Our target is the biotin carboxyl carrier protein of acetyl-CoA carboxylase, from Planctomycetota.

Target sequence: MDIEKIRELVDMMVEHDLLELSVRDGDIEVNLRRPGTTGNGAVPVVHASSNASAPPAQAEAGSPPPTDEPEVEFLEITSPMVGTFYAAPDPESPPYVQPGSRVHPDTVVCIVEAMKVFNEIKAELSGTIEKVLVENEQAVEYGQPLFLVRPA

Starting binder: GFREIMNIILKLFQEKIKGLSLDEVKKEYEKHMEVAEEVYRLYAKGSNLQEALKLYTEAKLSMNKAVKEKFKGDEEKIKRFKRFSFYWARHQ

Computed backbone of the complex, before any changes:
Amino acid sequence: MDIEKIRELVDMMVEHDLLELSVRDGDIEVNLRRPGTTGNGAVPVVHASSNASAPPAQAEAGSPPPTDEPEVEFLEITSPMVGTFYAAPDPESPPYVQPGSRVHPDTVVCIVEAMKVFNEIKAELSGTIEKVLVENEQAVEYGQPLFLVRPA
Amino acid sequence: GFREIMNIILKLFQEKIKGLSLDEVKKEYEKHMEVAEEVYRLYAKGSNLQEALKLYTEAKLSMNKAVKEKFKGDEEKIKRFKRFSFYWARHQ
Repeated sequence: MDIEKIRELVDMMVEHDLLELSVRDGDIEVNLRRPGTTGNGAVPVVHASSNASAPPAQAEAGSPPPTDEPEVEFLEITSPMVGTFYAAPDPESPPYVQPGSRVHPDTVVCIVEAMKVFNEIKAELSGTIEKVLVENEQAVEYGQPLFLVRPA
Repeated sequence: GFREIMNIILKLFQEKIKGLSLDEVKKEYEKHMEVAEEVYRLYAKGSNLQEALKLYTEAKLSMNKAVKEKFKGDEEKIKRFKRFSFYWARHQ
């Protein structure tokens, strides 16, 4: 089995509007299934209220932290999407930010690339980069912390 | 399922690049990535979108890692591949 065989199977599935295709070649089994084959009438009823109210901020009724730690509250810049983290605008450029870099809400701090769409991520806060939490070319998920920021 | 197919594509790539030059690896990378993208488009619908994107991204990065391991110790070839893979994605 090689990659061109898989391409032929995928092309066949698309051209003939197949819902599922299964092929076995030695120890390798390829099974392609389109989402439509799972239709069992279990339609999730999404009753989206026109005013999806923001949930109230979690009350900060937490106990006071021990005094052993620094009392600096750090902010986080998080990923708005799943994708690949890039610290620089291209492989030849220096990173957008590094520890010690000052950021403002419109400062671009990284790229998250998904399916060849390169999304510039802005800090959306002010402060100084304390730490970069991910490595260049690392996979990131929605909401994953990317940078630790000391508030202005 | 989708995860298994992405793993098969990765395994086929890992086997295919054994003994290949960097220029040949670049061609195989393009072929395998194109197929992975086609499979992604079949699966990535509705509630599957985030899972499909995650699995595709993991497969892509695993393929990138396989290339870096193949040319381990050759910083110039690794640098050339990183530039190639970045601009391939950006200039599609």

Every structure here is computed rather than measured, as is every verdict on whether a mutation helps binding, hurts it or leaves it alone.

We begin with H32Y in the binder's helix 2, plus K82R and A89L in helix 4, and the model rates this mutant more likely to bind. Y32 keeps histidine's contact with target I3. R82 forms a salt bridge with target E137, which lysine only grazed, and L89 reaches target K116 as well as F118. Either gain could matter, and all three mutations enter our template, the best design so far.

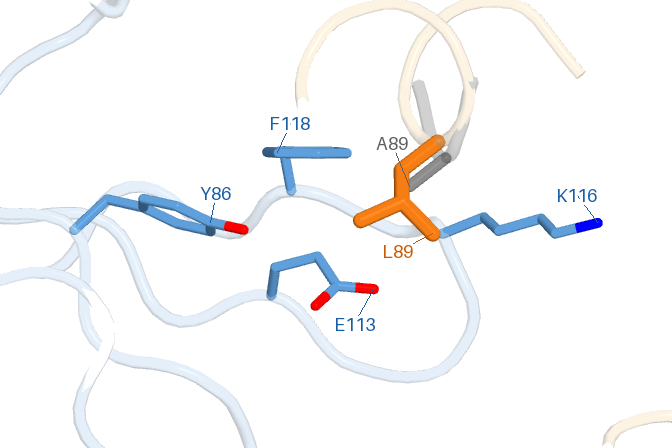
A89L beside target Y86, E113, K116 and F118, with the old side chain gray, the new one orange and target residues blue. Throughout, dashed lines are the polar contacts of just the one model drawn; the discussion ignores those that don't recur across predictions.

With E38K in helix 2 and Y87W in helix 4, the predicted chance of binding is about the same. E38 pairs with target R7 but sits near the like-charged D11; lysine simply reverses the attraction and repulsion. W87 trades target P91 for D90. The template stays.

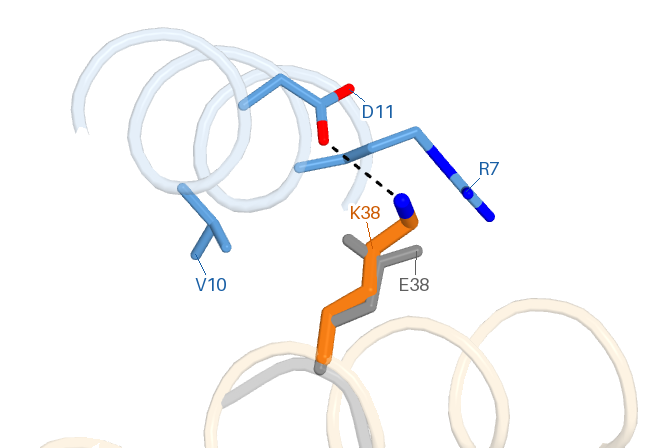
E38K with target R7, V10 and D11.

Next come L53F and L61R in helix 3, with L89F. This mutant is far less likely to bind, by the model, which cannot place it reliably. The three leucines lay against the target around V82, A139 and F118, respectively. Extra bulk or charge may fit poorly there, but we have no new contacts to inspect.

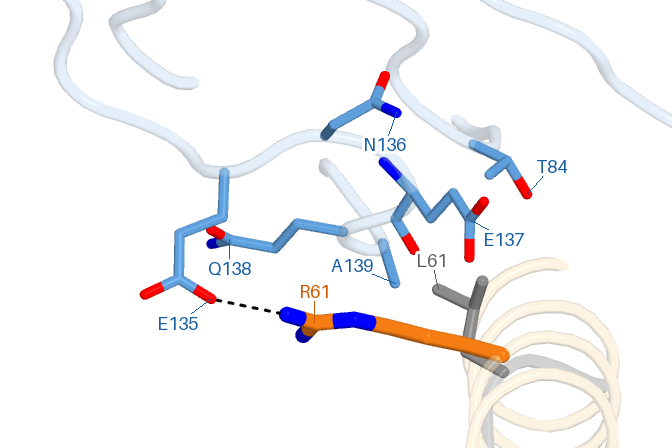
L61R near target T84, E137, Q138 and A139.

K68I in helix 3 and R83W in helix 4 make binding less likely in the model. Isoleucine gives up the salt bridge to target E137. Tryptophan spreads over target D90, P91 and E92, replacing a salt bridge to E92 with a hydrogen bond. Although binder K79 now pairs with E92, these acidic sites seem to prefer the original partners.

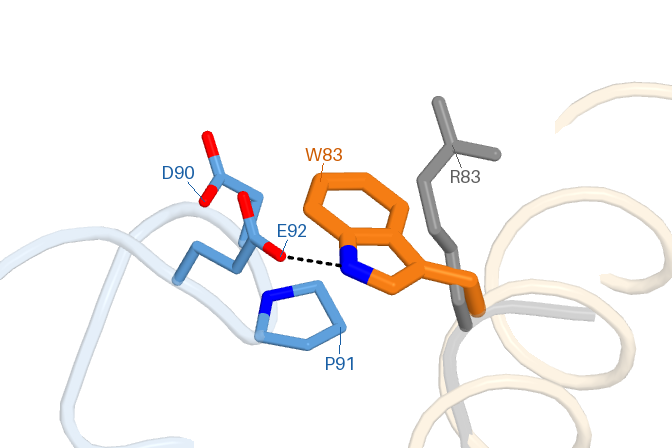
R83W with target D90, P91 and E92.

Try Y56F in helix 3 with R82F, and the modelled likelihood of binding hardly moves. F56 still touches target M115, so the hydroxyl looks dispensable. F82 exchanges the salt bridge for contact with target Y86, P91 and E137, apparently an even trade. We keep the template.

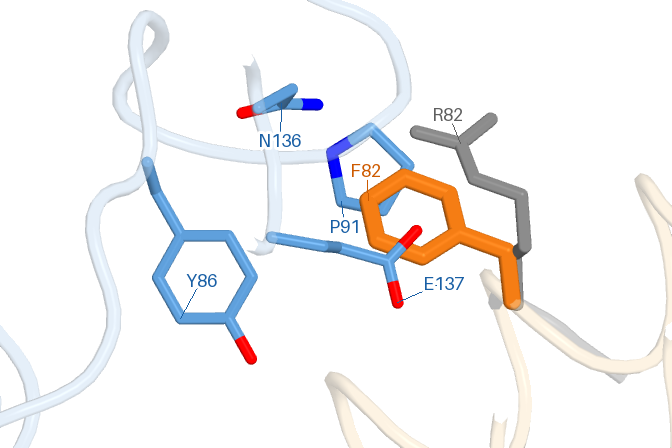
R82F with target Y86, P91 and E137.

Y32F and Y43N in helix 2, with F86Y in helix 4, leave the binder about as likely to bind, by the model. F32 retains target I3, while N43 loses tyrosine's hydrogen bond to the backbone of target R33. The binder's new Y86 keeps its neighbors and hydrogen-bonds to the backbone of target P89. Gain and loss may cancel, and none is kept.

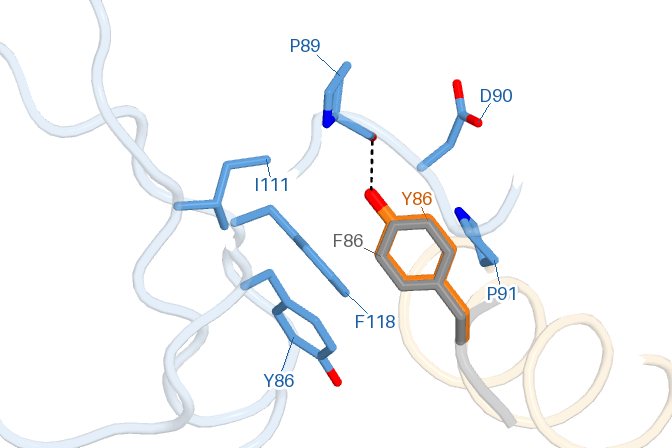
F86Y among target Y86, P89, D90, P91 and F118.

Now take E4R in helix 1, with Y56E and K60E. The model finds this mutant much less likely to bind. Binder position 4 stays marginal, and E56 still meets target M115. But K60, in helix 3, had a hydrogen bond to target T84 and a salt bridge to E113. Glutamate loses both and puts negative charge beside E113, a plausible cause.

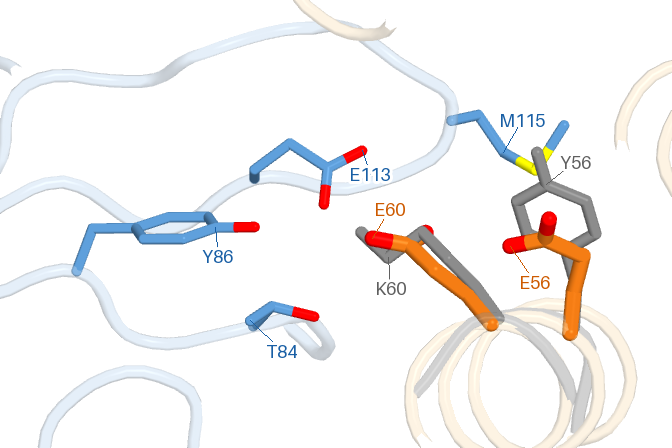
K60E and Y56E near target T84, E113 and M115.

When K45Y, in the loop after helix 2, accompanies L53F, binding becomes far less likely in the model. Y45 lets go of target P35. F53 keeps target V82 and M115 but loses A114, so the rigid ring may fit this hydrophobic patch less well than leucine.

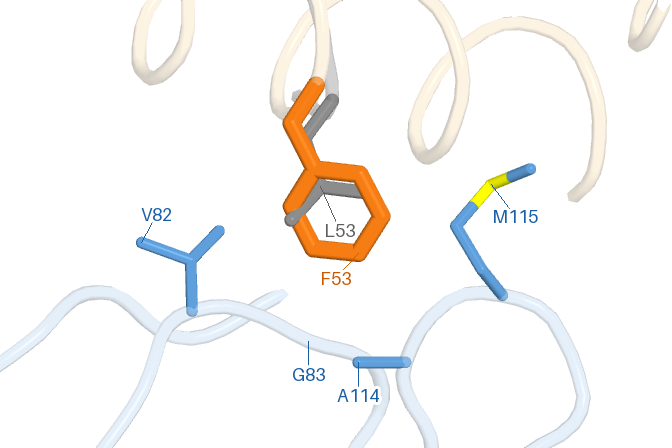
L53F with target V82, G83, A114 and M115.

For Q50L in helix 3 and W88R in helix 4, the predicted odds of binding are essentially unchanged. Binder position 50 only brushes target V82 either way. W88 rested against target K116, and arginine puts a like charge there, evidently without much net cost. The template stands.

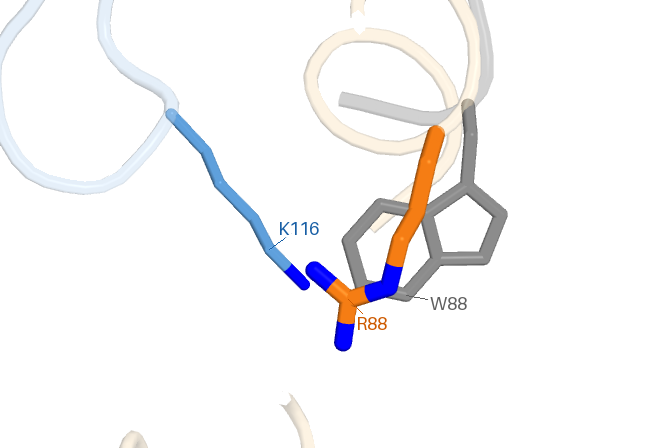
W88R beside target K116.

G1Y at the N-terminus, Y40I in helix 2 and T57K in helix 3 give a mutant far less likely to bind, by the model. No dependable pose emerges. G1 was peripheral, Y40 touched target M115, and T57 sat against target G83 and A139. A long, charged lysine may not fit that close approach, though we cannot separate the mutations.

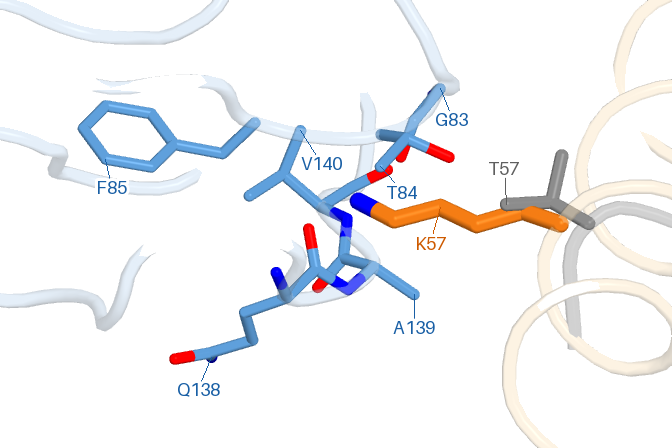
T57K laid onto the template's pose, near target G83, T84 and A139.

Combine Y43Q, K60Q and R82L, and the computed chance of binding falls sharply. Q43 releases target R33, Q60 loses the bonds to target T84 and E113, and L82 cannot form the salt bridge to E137. Earlier mutants tolerated similar losses at binder positions 43 and 82, so suspicion falls on K60Q.

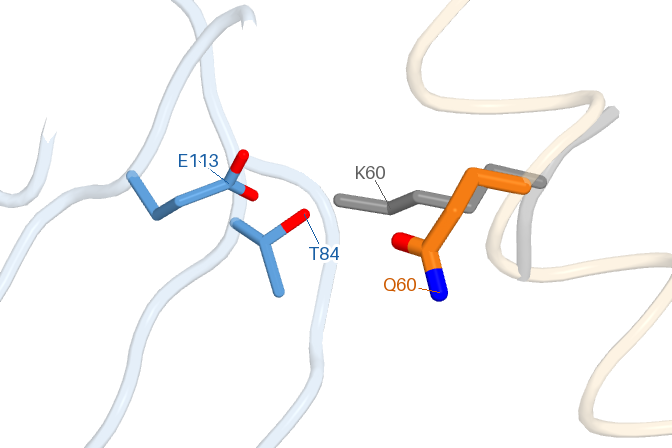
K60Q with target T84 and E113.

L42Y in helix 2, paired with L53F, is much less likely to bind according to the model. Y42 keeps target R34, adds M13 and V14, and hydrogen-bonds to the backbone of L18. F53 adds target G83, while binder T57 loses target A139. These mostly richer contacts do not explain the drop. Every mutant carrying L53F has fared badly, although it never appears alone.

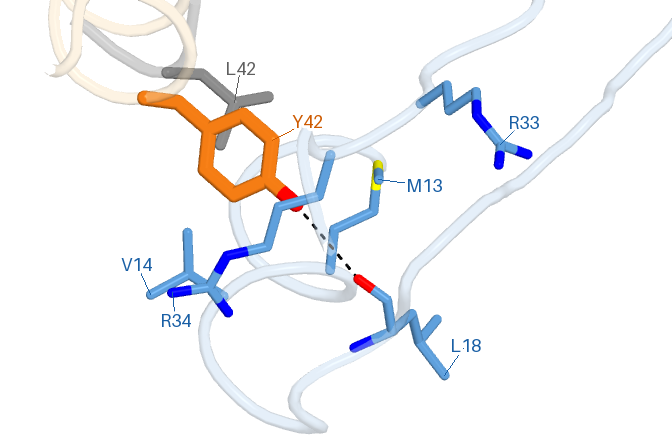
L42Y with target M13, V14, L18 and R34.

With E37M in helix 2 and A52K in helix 3, the model calls binding more likely. M37 gives up glutamate's salt bridge to target K116 and lies along both M115 and K116. A flexible, nonpolar chain may suit methionine and the hydrocarbon stem of lysine. Binder position 52 has no stable contact before or after, though an indirect effect is possible. Both mutations join the template.

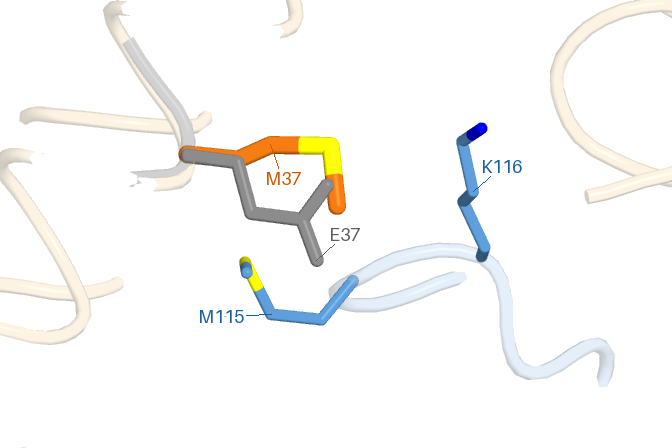
E37M with target M115 and K116.

T57L and K60R, with Q92W at the C-terminus, leave the binder far less likely to bind, by the model. R60 preserves lysine's bonds, and W92 loses only a glancing contact with target K116. L57 keeps target G83 but loses A139, while binder L53 and L61 also shed contacts. Perhaps the larger side chains push helix 3 out of place.

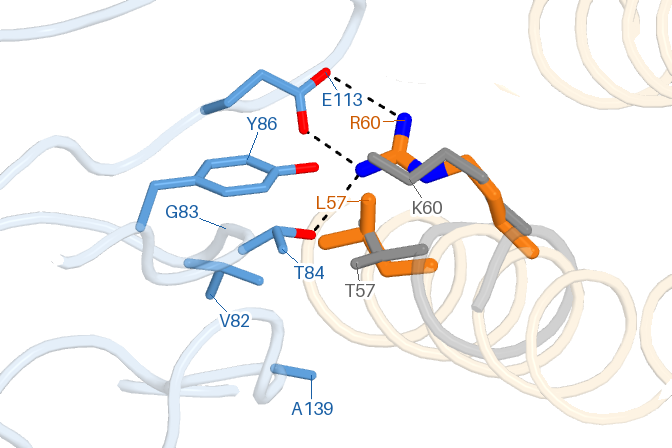
T57L and K60R near target G83, T84, E113 and A139.

I9D in helix 1, with K54L and A59F in helix 3, raises the predicted likelihood of binding. D9 touches target I3 as isoleucine did, and position 59 stays clear of the target. L54 loses the salt bridge to target E141 but remains against it and adds V82. That hydrophobic contact may help, though it is not isolated. All three are kept.

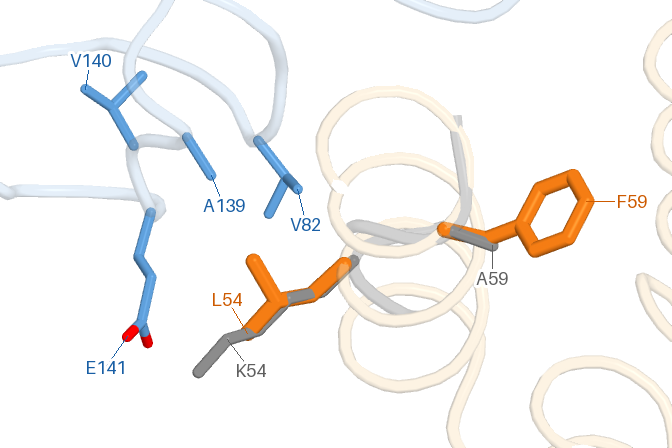
K54L and A59F, with target V82, A139, V140 and E141.

This is our best design overall, carrying H32Y, K82R, A89L, E37M, A52K, I9D, K54L and A59F. The model gives it a confident interface and finds it far more likely to bind than the starting binder.

Final sequence: GFREIMNIDLKLFQEKIKGLSLDEVKKEYEKYMEVAMEVYRLYAKGSNLQEKLLLYTEFKLSMNKAVKEKFKGDEEKIKRFRRFSFYWLRHQ

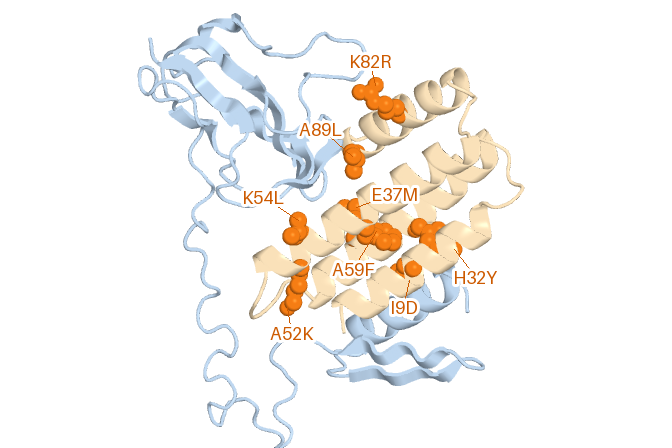
The final complex, target pale blue and binder pale orange, with side chains that differ from the start as orange spheres.

So what does this target want? Since the mutations came in groups, each preference is an inference. The predictions favor a close-fitting helix 3: leucines at binder positions 53 and 54 against target V82, a small threonine at 57 against G83 and A139, leucine at 61, and lysine at 60 for T84 and E113. Around target M115, K116 and F118, they favor nonpolar chains such as the binder's M37 and L89, with aromatic rings at 56 and 86. Binder K68 and R83 supply positive partners for target E137 and E92, while positions 32, 38, 82, 87 and 88 tolerate some variation.

The predictions argue against phenylalanine at binder position 53, larger residues at 57 and removing the positive charge at 60. They also warn us that extra contacts alone need not make a design more likely to bind.